Side-chain swaps in a nanobody against a HicA family toxin

The starting design was a 123-residue nanobody, modelled with its CDR3 loop lying along a strand and against a helix of a type II toxin-antitoxin HicA family toxin from a Cloacimonadota bacterium. All structures and effects on binding here came from computational prediction, not from laboratory measurement.

Target sequence: MSKKEKLLKKLRNNSINASELRTLLGKCGWLKDRTKGSHEQWYCDKLRYTLATHDNDLKLYVIKDFIEFLKGE

Starting nanobody: QVQLVETGGGLVQAGGSLRLSCAASGSTSSLYSGGWFRQAPGKEREFVATITFRGGSTYYADSVKGRFTISRDNGKNMVYLQMHSLKPEDTAIYYCAAGYDINRLSESDYDYWGQGTQVTVSS

Predicted starting complex, target first:
């Protein structure tokens, strides 16, 4: 099982943290833009994800949104 | 390149109901979410409700949970806020917002804003 597939499984099981999500986004072709102070931004086409660099926990609604968005990965 | 127009505001007595509508026009096909915020006189604008366009996933501020329902109609580029059991504390200008950020609970998460519609709840 690839690292990407392991991370997608963690996402679907609601067990992924922010560090792991950053890794997963990179493997899914999302691009990280410049970091602005305590926040960073990731992009896929027009979609954006902004997160604090110090927060390792993800809100449940964010995890659910990414499960749906990344379903075909 | 997206314009949002709110309608449905007005004066209503406490305990009453009101339905707000938000029409989106322009380059709307890639929008991620829509939401409602409100601003009472002398207060900061606050989050009310949000919905994702694709999956219909909703989230509500605690102060409105159980009384307000957000919904959307992707075929008509519309977002709705159905309000029940209205209280004088719900009096505010209600703003529709839309955007591309996966985060969707704060003002700064949204890219486009309507001009607002007044809701006044009398006791």
């Amino acid at each position: 099982m690839s690292k990407k597939e392991k991370l997608l499984k963690k996402l679907r099981n609601n067990s992924i943290n922010a560090s792991e999500l950053r890794t997963l986004l990179g493997k899914c072709g999302w691009l990280k833009d410049r970091t602005k102070g305590s926040h960073e931004q990731w992009y896929c086409d027009k979609l954006r994800y902004t997160l604090a660099t110090h927060d390792n926990d993800l809100k449940l609604y964010v995890i659910k949104d990414f499960i749906e968005f990344l379903k075909g990965e | 390149q997206v314009q949002l127009v709110e309608t449905g505001g007005g004066l209503v007595q406490a305990g009453g109901s009101l339905r707000l509508s938000c029409a989106a026009s322009g380059s709307t096909s890639s929008l991620y979410s829509g939401g409602w915020f409100r601003q009472a006189p002398g207060k900061e604008r606050e989050f009310v409700a949000t919905i994702t366009f694709r999956g219909g996933s909703t989230y509500y501020a605690d102060s409105v949970k159980g009384r307000f329902t957000i919904s959307r109609d992707n075929g008509k580029n519309m977002v709705y806020l159905q309000m029940h059991s209205l209280k004088p504390e719900d009096t505010a200008i209600y703003y529709c917002a839309a955007g591309y950020d996966i985060n969707r609970l704060s003002e700064s998460d949204y890219d486009y804003w309507g001009q607002g519609t007044q809701v006044t709840v009398s006791s």

Numbering runs sequentially along each chain, without an antibody scheme. Binder residues 100 to 103 followed the target strand spanning L47 to T50, while binder Y32, Y59, R104 and L105 met the helix bearing Y61 and D65. Each swap below was made in the binder's current lead, initially the starting design.

1. D101I replaced a CDR3 aspartate that formed a salt bridge with target R48 and hydrogen bonds with T50. Under this swap, predicted affinity fell sharply. Isoleucine still lay against R48 but made none of those polar bonds, though the contacts alone did not establish the cause.

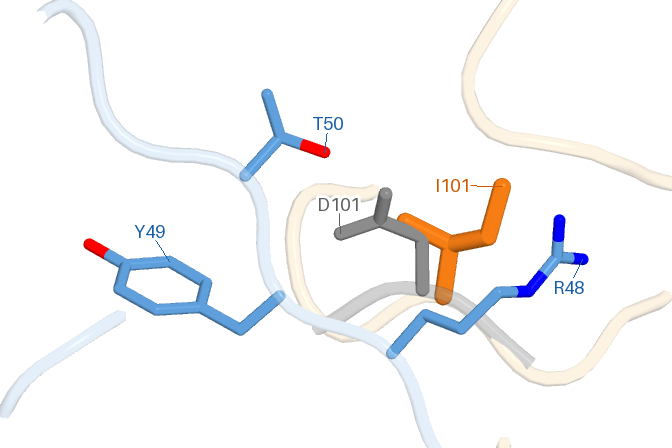
D101I beside target R48, Y49 and T50, with the old side chain gray, the new one orange and target residues blue. Dashes in these pictures mark polar contacts in a single prediction; some don't hold up in repeat predictions, and the text doesn't count them.

2. I102L altered a CDR3 residue nestled against target W30, Y49 and F66, its backbone bonded to that of R48. The variant showed poorer predicted binding. Leucine kept all these partners, so the contacts offered no explanation; its different branching may have fitted the aromatic pocket less well.

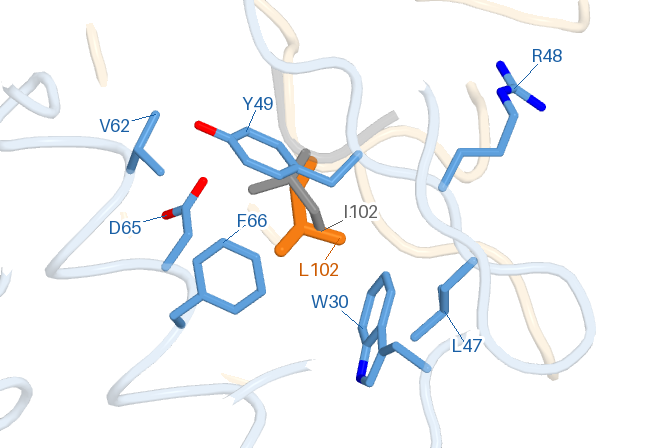
I102L among target W30, Y49 and F66.

3. R104K exchanged a CDR3 arginine that rested on target Y61 and paired with D65. In the model, this was an affinity-reducing change. Lysine retained the salt bridge but lost Y61, suggesting that arginine's flat guanidinium group offered more than charge.

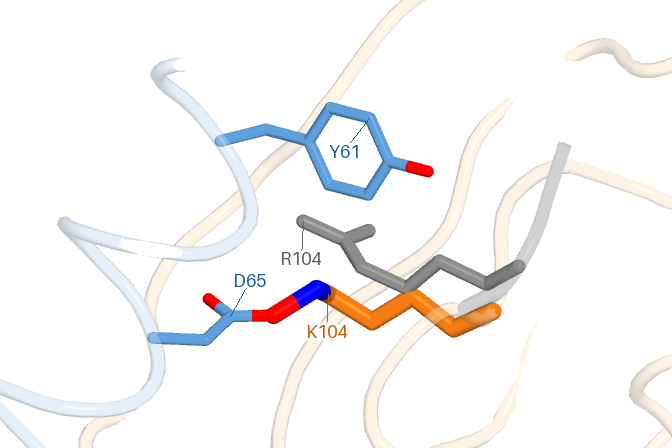
R104K near target Y61 and D65.

4. I102T returned to the isoleucine in the target's W30, Y49 and F66 pocket. With it, the modelled binder appeared to bind far less tightly. Threonine hydrogen-bonded to the R48 backbone but lost all three aromatic partners, probably being too small and polar for the site.

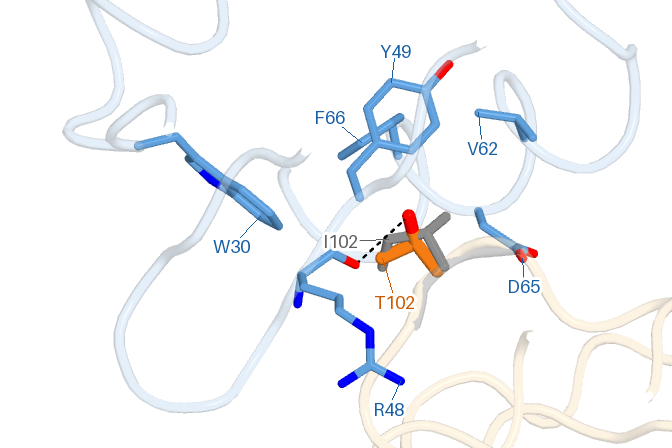
I102T with target W30, R48, Y49 and F66.

5. N103T replaced a CDR3 asparagine that touched target Y49 and hydrogen-bonded to the T50 backbone. The predicted interface was much weaker than the current lead's. Both contacts vanished, and new bonds from this residue's backbone to target Y61 and from binder S57 to target D65 evidently did not compensate.

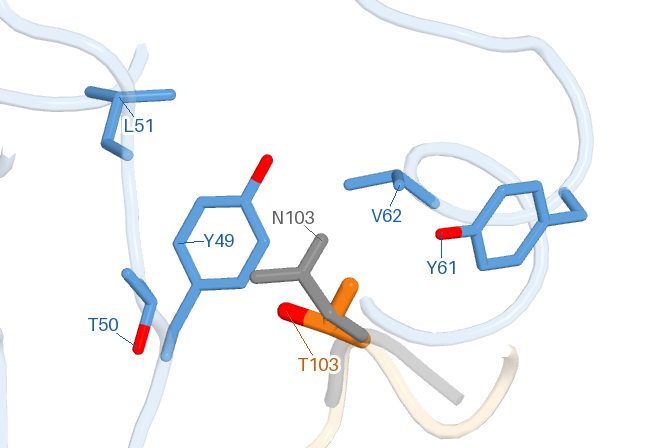
N103T near target Y49, T50 and Y61.

6. R104F put an aromatic ring in place of the arginine spanning target Y61 and D65. Its computed affinity trailed that of the current lead. Phenylalanine contacted Y61 and V62 but could form no salt bridge, and binder Y32 also lost D65. Added packing apparently could not replace the charge pair.

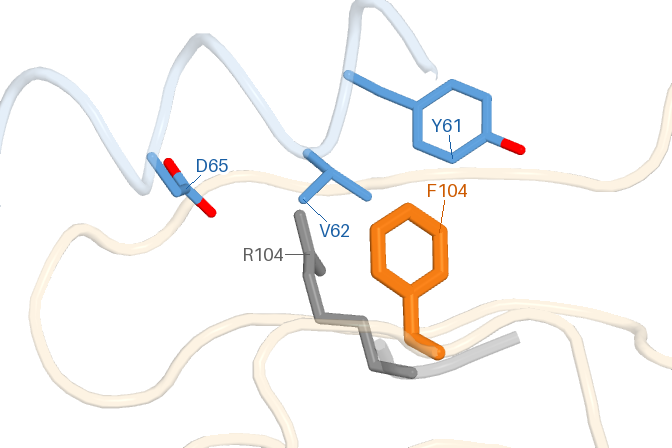
R104F beside target Y61, V62 and D65.

7. D101W revisited the aspartate bonded to target R48 and T50. Predicted affinity hardly moved. Tryptophan spread across target Q41, R48, Y49 and T50, perhaps making up in surface what it gave up in polar bonds. The salt bridge was therefore not indispensable in the model.

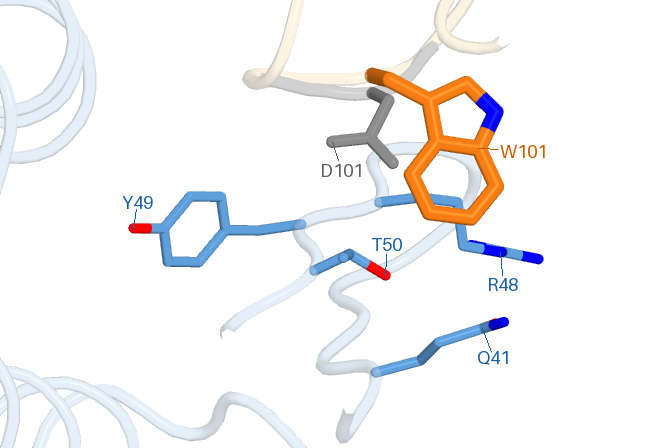
D101W with target Q41, R48, Y49 and T50.

8. Y100D changed a CDR3 tyrosine that leaned on target K46 and shared a backbone hydrogen bond with R48. The variant showed far poorer predicted binding. Aspartate kept that bond and added a salt bridge to R48 but lost K46, implying that the ring's packing was worth more than the new charge pair.

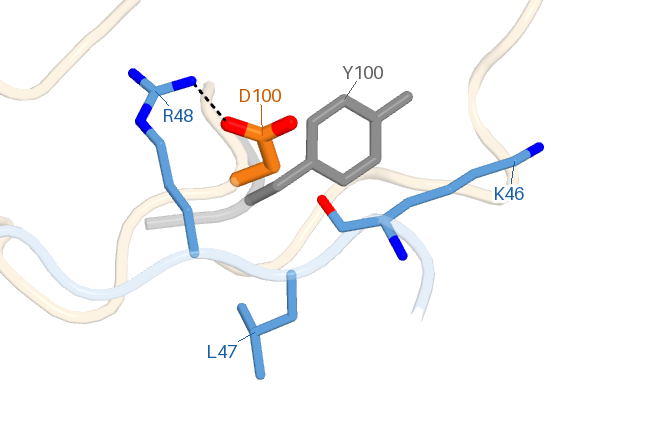
Y100D along target K46, L47 and R48.

9. T52R lengthened a CDR2 residue that only grazed target D65. The change was computed to be roughly affinity-neutral. Arginine gained a salt bridge to D65 while binder Y32 lost its packing there, so one contact may simply have displaced another.

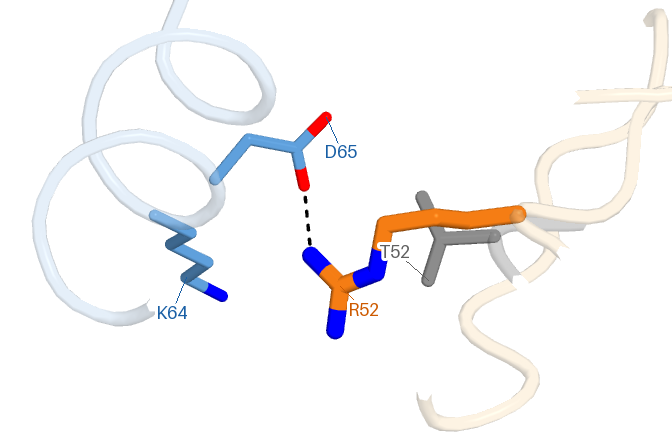
T52R near target K64 and D65.

10. D109I replaced a CDR3 aspartate at the very edge of contact with target R48. The modelled binder appeared to hold on about as tightly. The residue's backbone now bonded to R48, but its side chain found no partner, consistent with a peripheral, tolerant position.

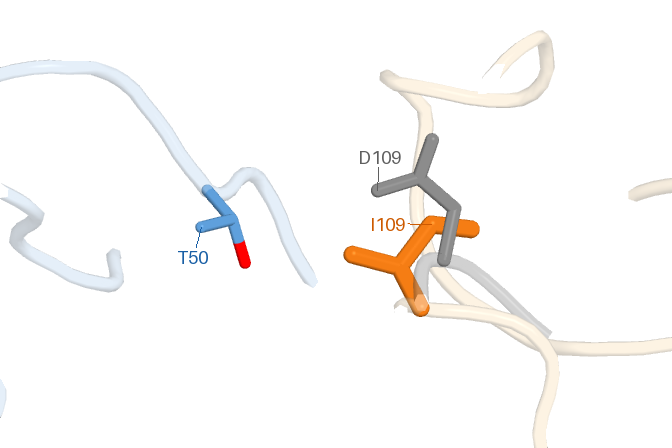
D109I near target T50.

11. S57L enlarged a CDR2 serine that scarcely reached target D65. The predicted interface was stronger, and this variant became the current lead. Leucine lay against D65 and E68, probably covering the nonpolar stems of these acidic helix residues.

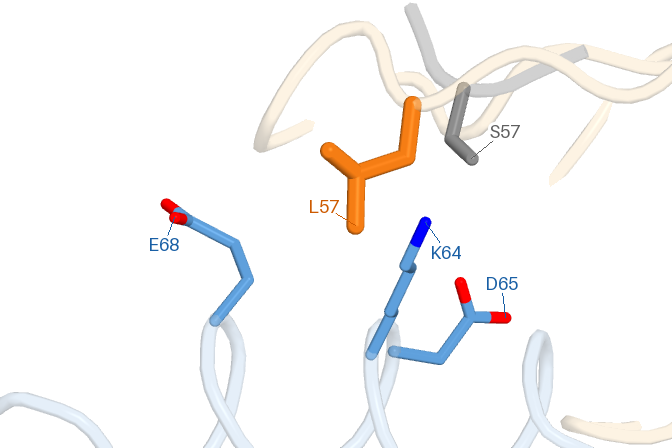
S57L beside target K64, D65 and E68.

12. Y32E replaced a CDR1 tyrosine that touched target L47 and D65 and hydrogen-bonded to the latter. Its computed affinity fell short of the current lead's. Glutamate kept only L47, and binder I102 lost target W30 while gaining F69. Losing the ring and placing a negative charge near D65 were both plausible costs.

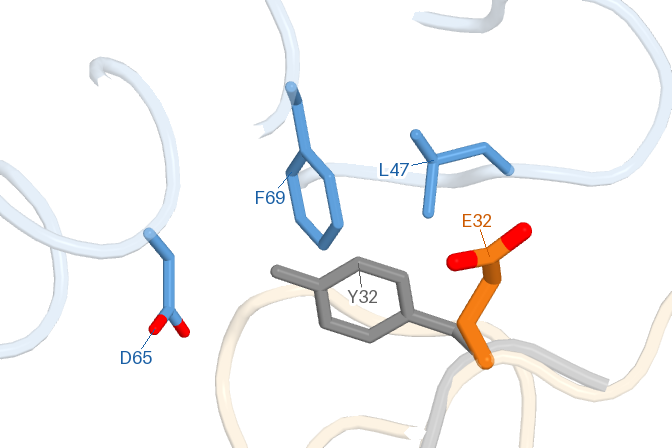
Y32E with target L47, D65 and F69.

13. R104I removed the arginine that paired with target D65 and, in this lead, both packed against Y61 and bonded to it through the backbone. Predicted affinity dropped steeply. Only the Y61 packing survived, and binder L57 lost target E68. Arginine alone, of the residues tried, seemed able to serve both Y61 and D65.

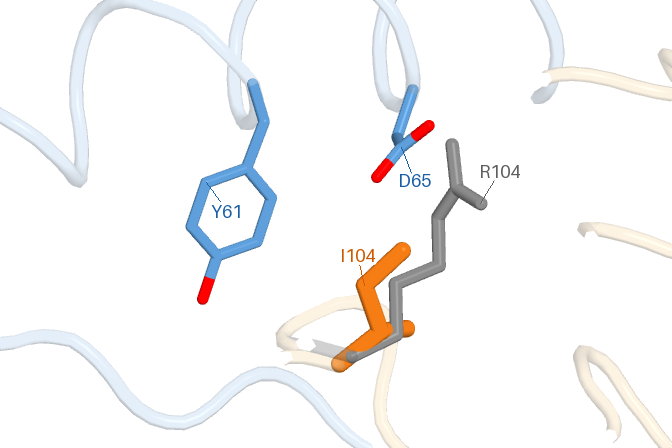
R104I near target Y61 and D65.

14. D101S shortened the aspartate that engaged target R48 and T50. The variant showed better predicted binding and became the current lead, retaining L57. Serine merely touched R48, but binder Y100 gained target L47, N103 gained packing on T50, and the D109 backbone bonded to R48. The small residue may have let the loop settle more closely.

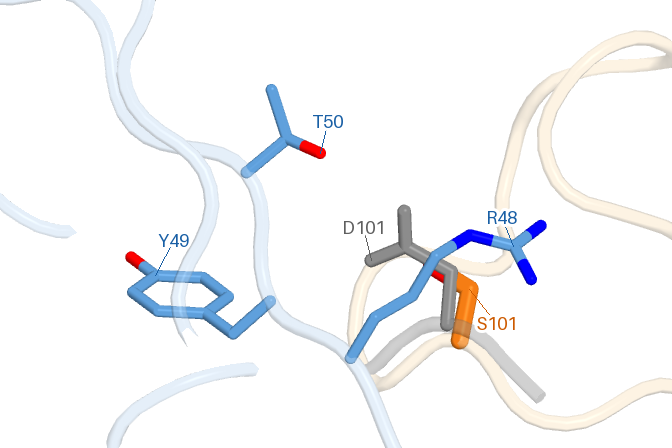
D101S along target R48, Y49 and T50.

15. N103L replaced the asparagine that now packed against target Y49 and T50 and bonded to the T50 backbone. This was a strongly affinity-reducing change in the model. Leucine kept the packing but not the hydrogen bond, and binder R104 lost target Y61. Since threonine also lost that bond, the asparagine amide probably anchored the loop.

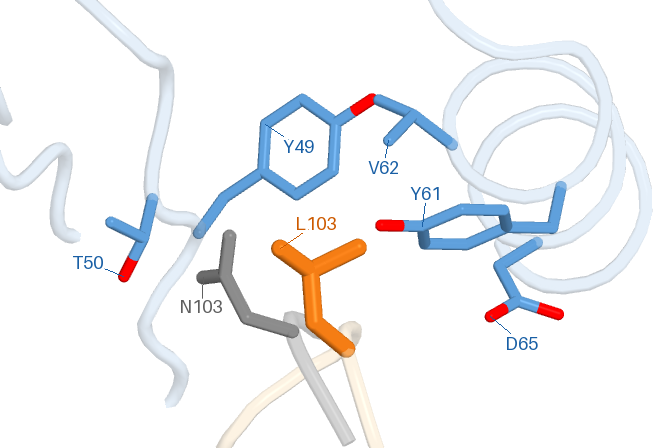
N103L near target Y49, T50 and Y61.

16. I102F enlarged the isoleucine held by target W30, Y49 and F66. The modelled binder appeared to bind more tightly, and the swap joined L57 and S101 in the current lead. Phenylalanine preserved the old contacts and added target L47, D65 and F69, suggesting that it filled space left by the aliphatic residues.

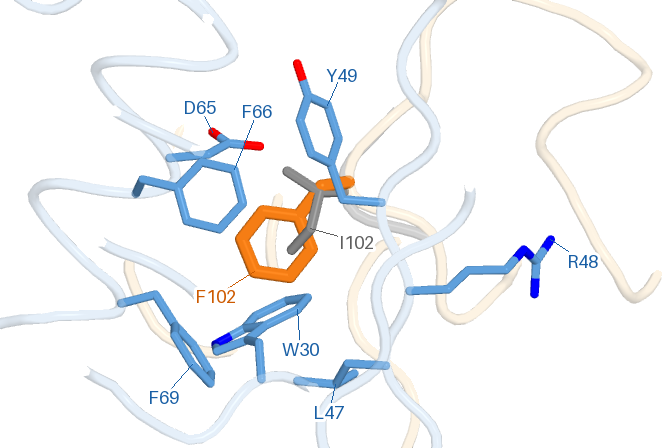
I102F among target W30, L47, Y49, D65, F66 and F69.

17. Y32F removed the hydroxyl from the tyrosine that contacted target L47 and D65. The predicted interface was about as strong as the current lead's, which was retained. The hydrogen bond to D65 disappeared but the packing remained, so the ring seemed to be the useful part.

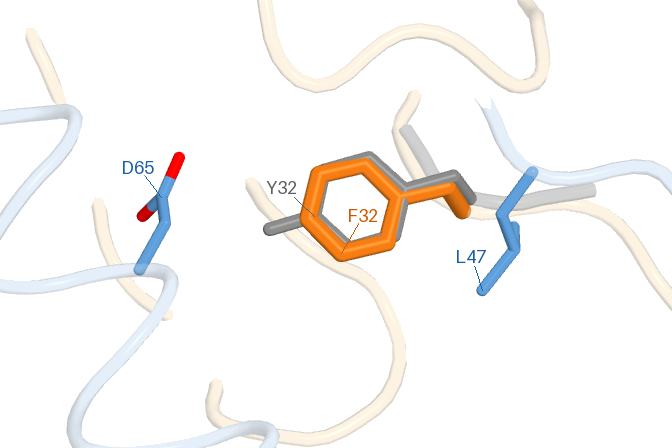
Y32F beside target L47 and D65.

18. L57N made a polar residue of the leucine lying on target D65 and E68. Its computed affinity roughly equalled the current lead's, and leucine stayed. Asparagine instead hydrogen-bonded to D65 and the K64 backbone. Reaching the helix apparently mattered more than the kind of contact made.

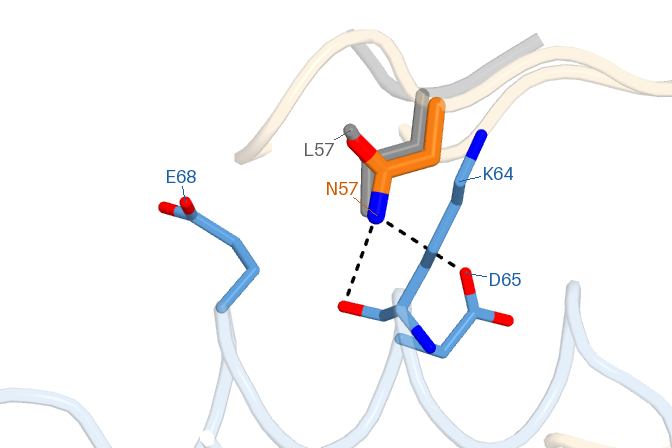
L57N with target K64, D65 and E68.

19. S101I enlarged the serine touching target R48. Predicted affinity moved downward. Isoleucine still met R48, but binder Y100 lost target L47 and D109 lost its bond to R48. Because tryptophan had been tolerated, bulk alone was an unlikely cause; branching close to the backbone may have hindered the loop in both isoleucine variants.

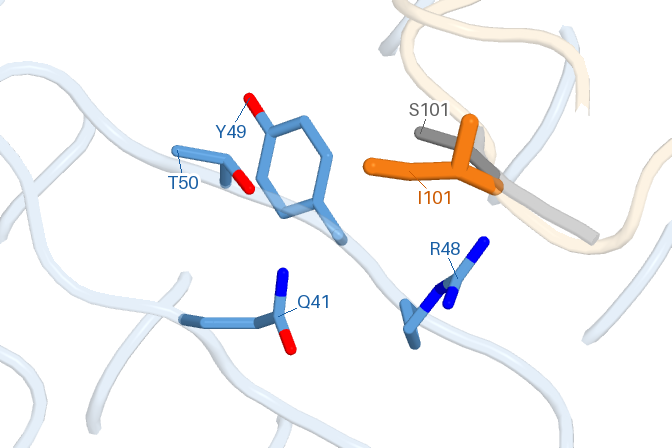
S101I near target Q41, R48, Y49 and T50.

The best design overall was S57L+D101S+I102F, with a confidently modelled interface and far better predicted binding than the start.

Final nanobody: QVQLVETGGGLVQAGGSLRLSCAASGSTSSLYSGGWFRQAPGKEREFVATITFRGGLTYYADSVKGRFTISRDNGKNMVYLQMHSLKPEDTAIYYCAAGYSFNRLSESDYDYWGQGTQVTVSS

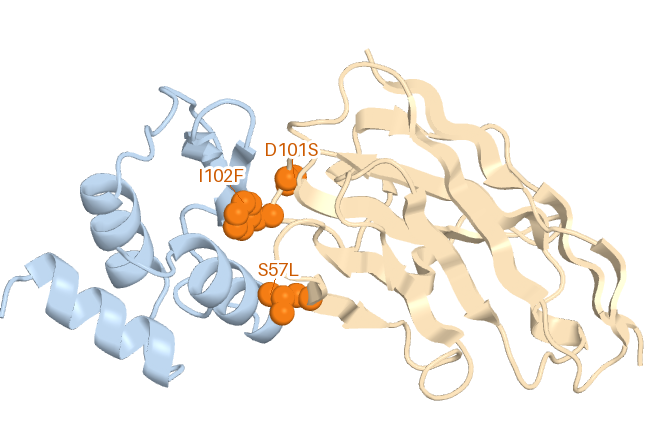
The whole final complex, with the target pale blue, the binder pale orange and the side chains changed from the start as orange spheres.

The predictions favored a CDR3 that paired its backbone with target R48 and filled the pocket around W30, Y49 and F66 with phenylalanine at binder position 102. Around this core they favored tyrosine at 100 for packing on target K46 and L47, a small serine at 101, asparagine at 103 for the T50 backbone, and arginine at 104 for both Y61 and D65. Binder position 32 suited an aromatic ring, and 57 suited either leucine or asparagine reaching the helix.

They disfavored acidic replacements for the rings at binder positions 32 and 100, isoleucine at 101, a small polar residue at 102, and every substitute tried at 103 and 104. New salt bridges brought no predicted gain, whereas each improvement came with additional packing against the target.